# Nanobody edits against a DNA primase/nucleoside triphosphatase C-terminal domain

A glycine, with no side chain to shield its backbone, sat just ahead of an alanine-rich helix at the site examined here. The target was a DNA primase/nucleoside triphosphatase C-terminal domain-containing protein from Micrococcaceae, and the sequence may represent only one of its domains.

Target sequence: MGVSKIDRFLSEATAPDQDGDASLRKDQLYGLYTSWCMLNQCIPAAAGEFWSEMKTRRIRSTDSRLRMTGAAAADYILATRPALV

Starting nanobody: QVQLQESGGGLVQAGGSLRLSCAASGSTISDLVMGWYRQAPGKLRELVAAIISGNVTRYADSVKGRFTISRDNAKNTVYLQMNSLKAEDTAVYYCNALDLYPRYIDDYWGQGTQVTVSS

Co-folded model of the target and the binder:
Amino acid sequence: MGVSKIDRFLSEATAPDQDGDASLRKDQLYGLYTSWCMLNQCIPAAAGEFWSEMKTRRIRSTDSRLRMTGAAAADYILATRPALV
Amino acid sequence: QVQLQESGGGLVQAGGSLRLSCAASGSTISDLVMGWYRQAPGKLRELVAAIISGNVTRYADSVKGRFTISRDNAKNTVYLQMNSLKAEDTAVYYCNALDLYPRYIDDYWGQGTQVTVSS
Repeated sequence: MGVSKIDRFLSEATAPDQDGDASLRKDQLYGLYTSWCMLNQCIPAAAGEFWSEMKTRRIRSTDSRLRMTGAAAADYILATRPALV
Repeated sequence: QVQLQESGGGLVQAGGSLRLSCAASGSTISDLVMGWYRQAPGKLRELVAAIISGNVTRYADSVKGRFTISRDNAKNTVYLQMNSLKAEDTAVYYCNALDLYPRYIDDYWGQGTQVTVSS
């Protein structure tokens, strides 16, 4: 009960980007969040509310310092990868 | 490295069924995102179906209700059951394995298997 859906999202779909070369951009982190919500059958918060929650956790939209991982990363990549030739 | 071998393609009449198989070696498919893509002549390769996690699946709208992706972890094999086939399903079908544990996408692809649906 003490763990919010935002905290579950962060723990399940993200990890620290230690090397600084895979940091999720603003639109990517929100997109990953929406993929996580779809997989967990929940309605995503609007982007403004999502970013208010990120701010309280000191996660910046300009440099999240997070990389994607897990099933949500797979879904996000499948949904956003360029068309293959 | 992961190696993928498709089988089960062929010629089938419209309304018929085929089952494609993709045998994997070099890694355990339960650790990978497994999927099927297809490419018709003159078109781009498109996602048909994928198993993302456990029993979580994703299908192209054009195949929903007709195609089913499944896997058998004991045989390290992924299947695509294709029912109610249509002429527009004619394509080369490719098995894909996506490994996310390296920093970004490591894609592995099979050689492809031809599916031809005659009317």

Every structure and binding outcome was computed, and none came from an experiment. Residues are numbered sequentially along each chain, without an antibody numbering scheme. All edits were made in the binder, and each variant was built on and compared with the best design so far, called the reference. The first reference was the starting nanobody, which the model could not place on the target with confidence.

## The binder loops and the target helix

With Val33→Thr + Val56→Ile + Asp106→Gln, the modelled interface improved, and this variant became the reference. The binder now took up a defined position. Thr33 in CDR1 grazed target Ala74 and Leu78, Ile56 in CDR2 rested against target Leu39, and Gln106 in CDR3 made no lasting contact. The extra carbon of isoleucine may have helped it reach a hydrophobic partner, but no single edit could be credited.

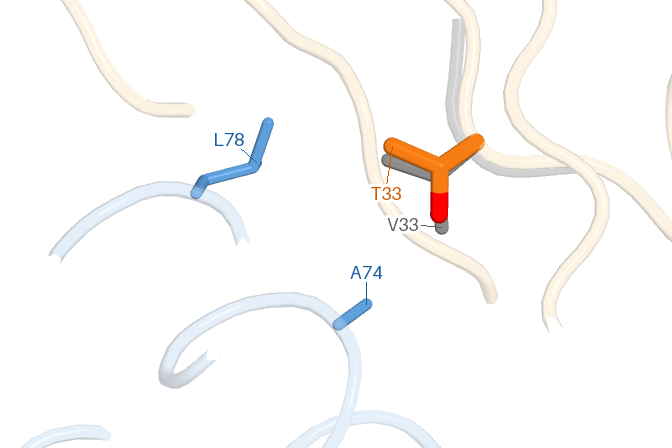
Val33→Thr beside target Ala74 and Leu78, with the old side chain in gray, the new one in orange and target residues in blue. Each close-up shows one of several predicted models, with close polar atoms joined by dashes; a bond that most other predictions lack is treated as absent in the text.

Arg58→Met + Arg103→Asn + Asp107→Trp scored far below the reference and was discarded. In the reference, binder Arg58 in CDR2 formed a salt bridge with target Asp75 and hydrogen-bonded to its backbone. In CDR3, Arg103 paired with target Asp21, and Asp107 with target Arg81. The variant had no reliable placement. Removing these complementary charges together was a plausible cause, as was the bulk of tryptophan.

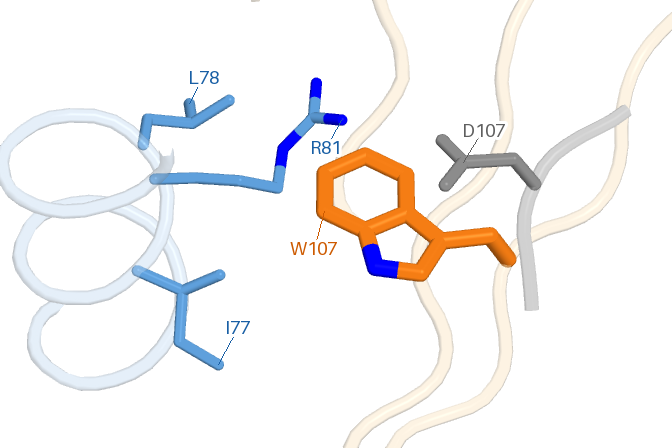
Asp107→Trp with target Ile77, Leu78 and Arg81.

The pair Arg58→Tyr + Leu100→Tyr was predicted to be severely damaging and was not kept. Binder Leu100 in CDR3 had lain against target Ala74 and Ile77, while Arg58 had engaged target Asp75. With tyrosines at both positions, the model found no convincing complex. A rigid aromatic ring may have fitted poorly against the helix at either one.

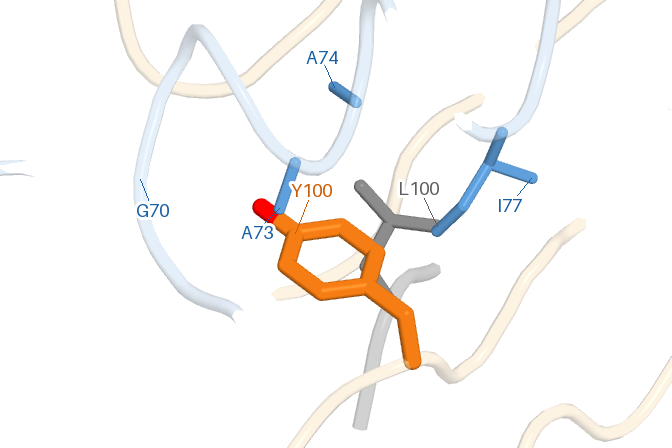
Leu100→Tyr with target Gly70, Ala73, Ala74 and Ile77.

Arg58→Tyr + Arg103→Lys made the design less likely to bind, by the model, so the reference stood. Lysine retained the positive charge that had faced target Asp21, whereas tyrosine could not reproduce the salt bridge to target Asp75. The binder again lacked a dependable placement, this time with Leu100 intact, and the responsibility of each edit remained unresolved.

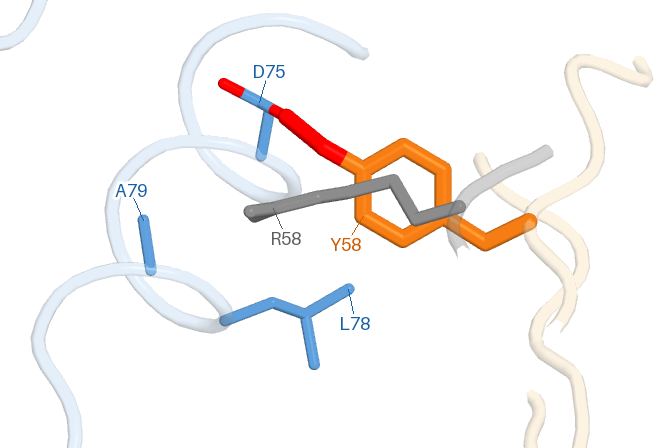
Arg58→Tyr with target Asp75, Leu78 and Ala79.

## CDR3 and the turn at target Gly70

Leu100→Thr alone scored far above the reference and was carried forward. Leucine had offered only nonpolar contact with target Ala74 and Ile77. Thr100 hydrogen-bonded through its backbone to target Thr69 and the Gly70 backbone, bonded to that same glycine backbone through its hydroxyl, and fitted against target Ala73 and Ala74. A short polar side chain probably let CDR3 approach the exposed main chain of the turn.

Contacts also shifted elsewhere. Binder Thr33 settled onto target Ala74, and binder Leu47 and Ala50 onto target Leu78. Packing was lost between binder Tyr37 and target Leu84, binder Ile52 and target Ala74, and binder Arg103 and target Asp21.

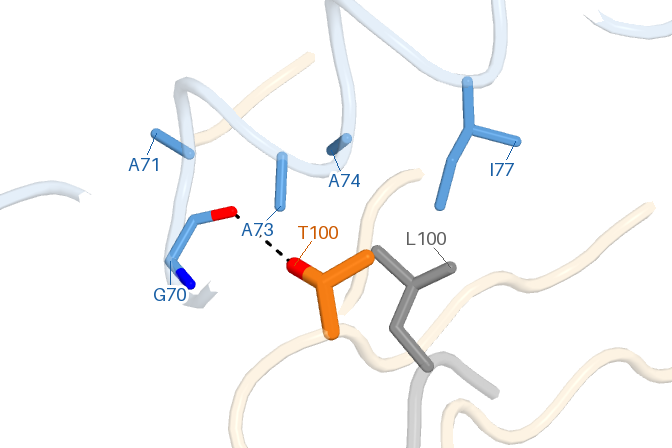
Leu100→Thr with target Gly70, Ala71, Ala73, Ala74 and Ile77.

At the next CDR3 position, Tyr101→Asn was predicted to be harmful, and tyrosine was retained. Tyr101 had covered target Gly70. Asn101 instead made a backbone hydrogen bond to target Thr69, while binder Arg103 lost the salt bridge it now had with target Asp19 and its contact with target Arg67. A glycine leaves a flat surface that suits an aromatic ring, and the tyrosine may also have steadied the surrounding loop.

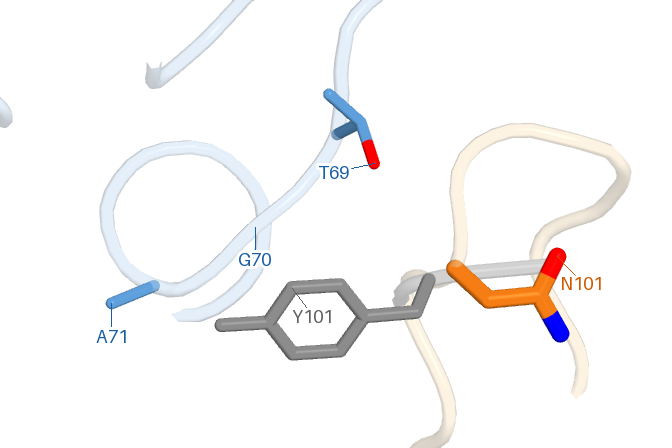
Tyr101→Asn with target Thr69, Gly70 and Ala71.

After Thr100→Met + Ile105→Leu, the modelled interface deteriorated sharply, and neither edit was kept. Met100 touched target Ala73, Ala74 and Ile77 but made none of threonine's hydrogen bonds to the turn. Leu105, also in CDR3, kept the contact with target Ile77 but lost the one with target Met68. Binder Tyr101 also left target Gly70, and Arg103 left target Arg67. Nonpolar contact apparently did not replace the hydrogen bonding, although the altered branching at position 105 could have contributed.

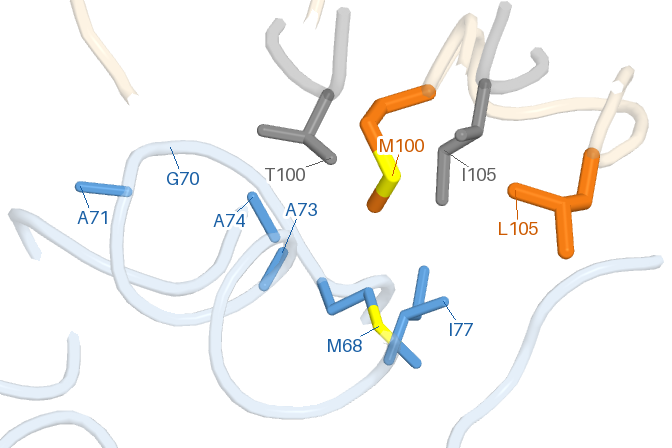
Thr100→Met + Ile105→Leu with target Met68, Gly70, Ala71, Ala73, Ala74 and Ile77.

## Side chains across the CDRs

Tyr104→Ala scored about level with the reference, which stayed in place. This CDR3 tyrosine had hydrogen-bonded to target Asp21, and alanine made no persistent contact. The bond therefore seemed to contribute little, perhaps because water could satisfy the same groups.

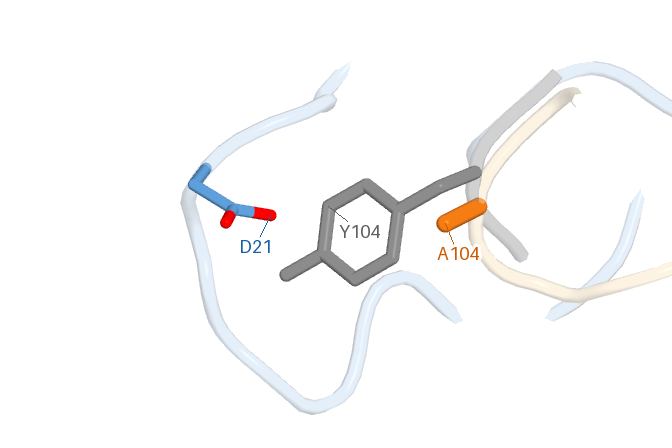
Tyr104→Ala with target Asp21.

In CDR2, Ser53→Thr was predicted to be harmless but brought no gain and was not adopted. Both side chains only brushed target Ala71, so the added methyl group appeared to find neither a partner nor an obstacle.

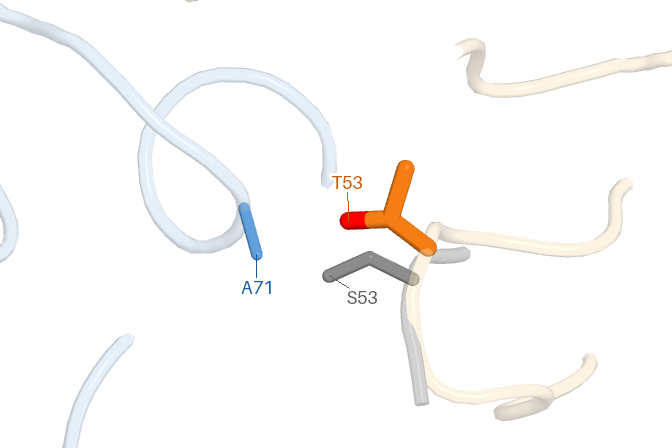
Ser53→Thr with target Ala71.

Ile29→Val in CDR1 left the prediction essentially unchanged, and the reference kept isoleucine. Neither residue was in regular contact with the target, which probably explained why a slightly shorter side chain made no difference.

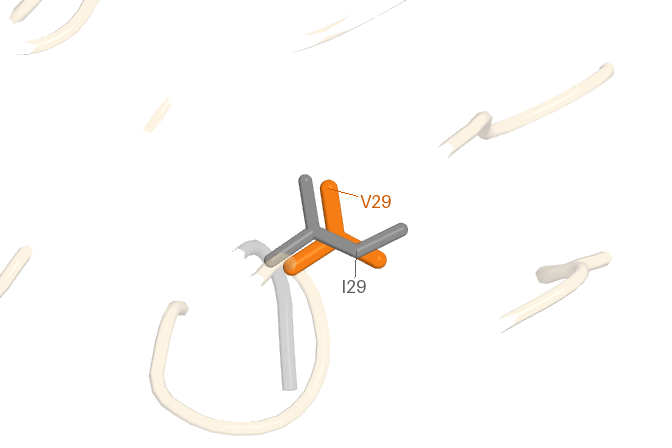
Ile29→Val, with no target residue close enough to be drawn.

## The target helix, its turn and the acidic loop

Thr33→Tyr + Arg103→Tyr + Tyr104→Phe was far less likely to bind, by the model, and was set aside. Binder Thr33 had sat against target Ala74, Arg103 had engaged target Asp19 and Arg67, and Tyr104 had bonded to target Asp21. No trustworthy arrangement emerged for the variant. Since alanine had been tolerated at position 104, crowding at 33 or loss of charge at 103 seemed a likelier cause than the missing hydroxyl.

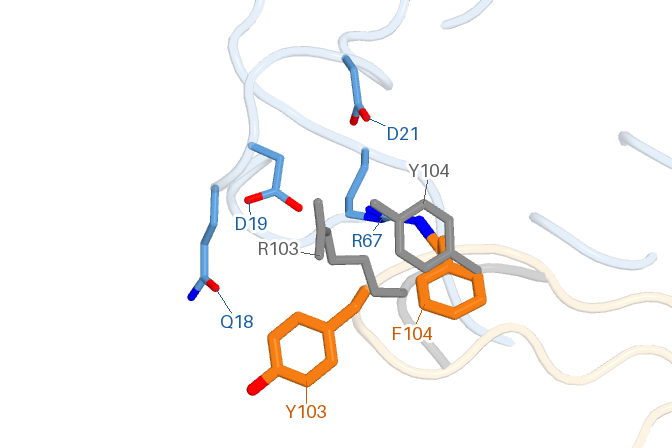
Arg103→Tyr + Tyr104→Phe with target Gln18, Asp19, Asp21 and Arg67.

The combination Thr33→Leu + Asn96→Ile + Thr100→Glu was predicted to be very harmful and was dropped. The model could no longer position the binder reliably. Isoleucine lacked the amide with which Asn96, at the base of CDR3, had hydrogen-bonded to target Arg81. Leucine added bulk beside target Ala74, and glutamate put a long, charged side chain where threonine had met the turn. Any of these changes could have disrupted the fit.

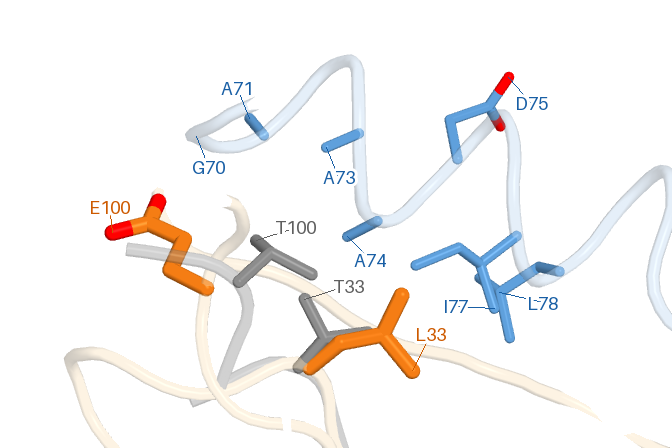
Thr100→Glu + Thr33→Leu, with the variant laid onto the earlier design's pose, beside target Gly70, Ala71, Ala73, Ala74, Asp75, Ile77 and Leu78.

With Thr100→Ser + Pro102→Phe + Arg103→Glu, the design scored far below the reference and went no further. Ser100 preserved the hydrogen bonds to target Thr69 and Gly70 but, lacking threonine's methyl group, no longer packed against target Ala73 and Ala74. Phe102, like proline, only skimmed target Arg67. Glu103 still lay against that arginine but placed a negative charge near target Asp19, where there had been a salt bridge. Repulsion and reduced packing were both reasonable explanations, and this variant did not separate them.

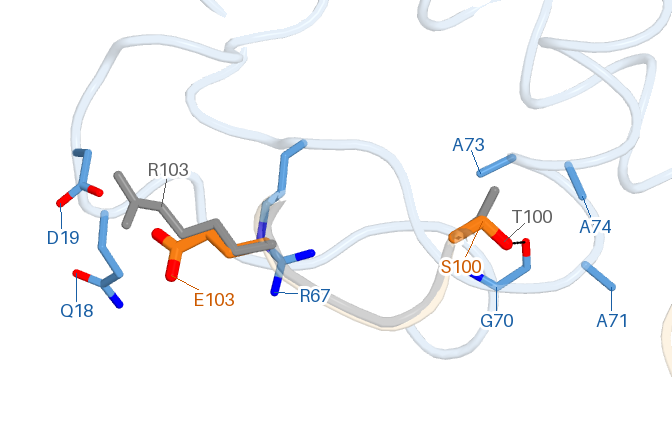
Thr100→Ser + Arg103→Glu with target Gln18, Asp19, Arg67, Gly70, Ala71, Ala73 and Ala74.

Leu98→Tyr + Thr100→Leu caused a large deterioration in the modelled interface, so the reference was retained. Binder Leu98 in CDR3 had rested on target Ile77, and the variant had no well-defined binding position. Restoring leucine at 100 reversed the earlier large gain. An earlier reference had held its position with Leu100, however, which suggested that the larger ring at 98 added a penalty of its own.

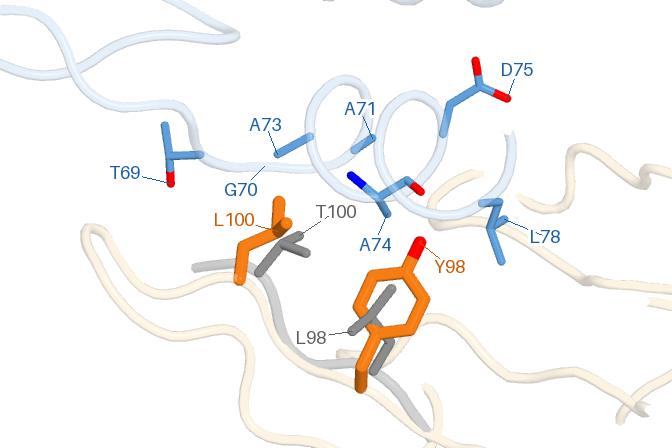
Leu98→Tyr + Thr100→Leu, with the variant laid onto the earlier design's pose, beside target Thr69, Gly70, Ala71, Ala73, Ala74, Asp75 and Leu78.

Ile56→Thr + Thr100→Ile was predicted to be strongly damaging and was not carried forward. Thr56 still contacted target Leu39. Ile100 lay against target Ala73, Ala74 and Ile77 without hydrogen-bonding to the turn. Binder Tyr37 regained target Leu84, but binder Asn96, Tyr101 and Arg103 lost their respective contacts with target Arg81, Gly70 and Arg67. Isoleucine shares threonine's branching but is larger and has no hydroxyl, so branching alone seemed insufficient, although a cost at position 56 could not be excluded.

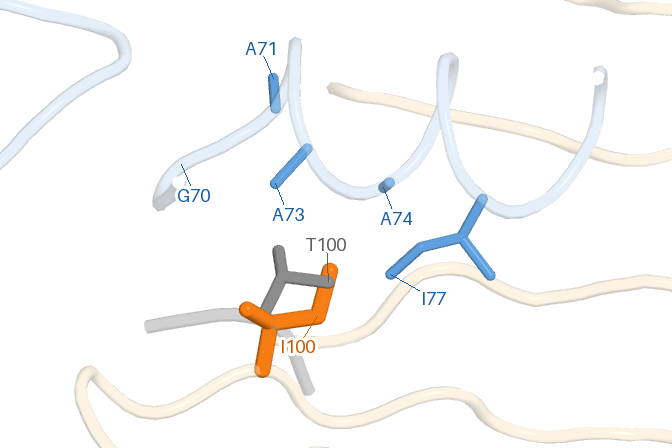
Thr100→Ile with target Gly70, Ala71, Ala73, Ala74 and Ile77.

## CDR2 and the middle of CDR3

Gly54→Pro + Pro102→Ser was predicted to be advantageous, and both edits entered the reference. Position 54 in CDR2 had no sustained target contact before or after, and Ser102 touched target Arg67 as lightly as proline had. These contacts did not explain the gain. Nearby, binder Ile52 recovered its packing against target Ala74, possibly because proline stiffened CDR2, but greater freedom in CDR3 could also have mattered.

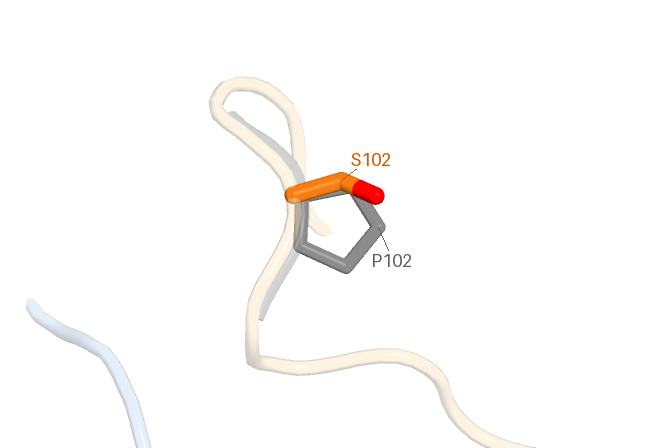
Pro102→Ser, with no target residue near enough to be drawn.

Arg58→His was predicted to be tolerated, scoring about the same as the reference, and arginine was kept. Histidine hydrogen-bonded to target Asp75, replacing arginine's salt bridge and its bond to the backbone. The salt bridge thus appeared dispensable when a suitably shaped donor still reached the aspartate. The earlier methionine had no such donor, and tyrosine may have held its hydroxyl in the wrong place, though neither was tested alone.

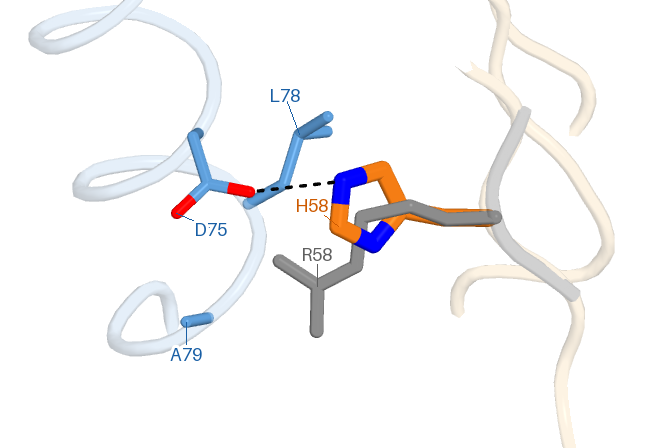
Arg58→His with target Asp75, Leu78 and Ala79.

## The whole interface

The best design overall carried Val33→Thr + Gly54→Pro + Val56→Ile + Leu100→Thr + Pro102→Ser + Asp106→Gln. It scored far above the starting nanobody, and its interface was predicted with moderate confidence.

Final nanobody: QVQLQESGGGLVQAGGSLRLSCAASGSTISDLTMGWYRQAPGKLRELVAAIISPNITRYADSVKGRFTISRDNAKNTVYLQMNSLKAEDTAVYYCNALDTYSRYIQDYWGQGTQVTVSS

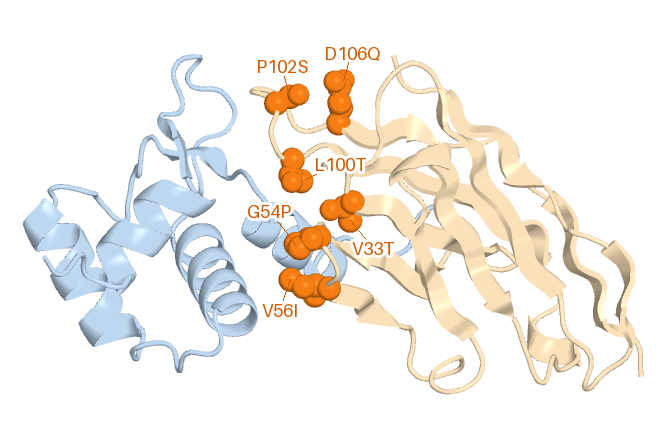
The final complex, with the target in pale blue, the binder in pale orange and side chains that differ from the start as orange spheres.

The predictions most clearly favored threonine at binder position 100, where it hydrogen-bonded to the target's Thr69–Gly70 turn and fitted against Ala73 and Ala74. Next to it, they preferred an aromatic tyrosine to asparagine at 101, over target Gly70. Evidence from combined edits also pointed to a small residue at 33, aliphatic residues at 98 and 105 against target Ile77, and arginine at 103 toward target Asp19. Either arginine or histidine at 58 suited target Asp75.

In the final model, binder Asn96, Asp107 and Tyr37 supplied polar partners for target Arg81. Binder Ile56 met target Leu39, and binder Leu47, Ala50 and Ile52 covered target Leu78. Framework residues Tyr37, Leu44, Arg45 and Trp109 gathered around target Leu84, although the framework was never varied. Binder positions 29, 53 and 104 accepted the single edits tried.

The predictions disfavored variants with larger or charged residues at binder position 100, added bulk at 33 or 98, an acid facing target Asp19, or nonpolar replacements for the partners of target Arg81, although most of these changes came with other edits. Overall, they favored a binder with compact side chains against the alanine-rich helix, hydrogen bonds to the glycine turn, and complementary polar groups around that core.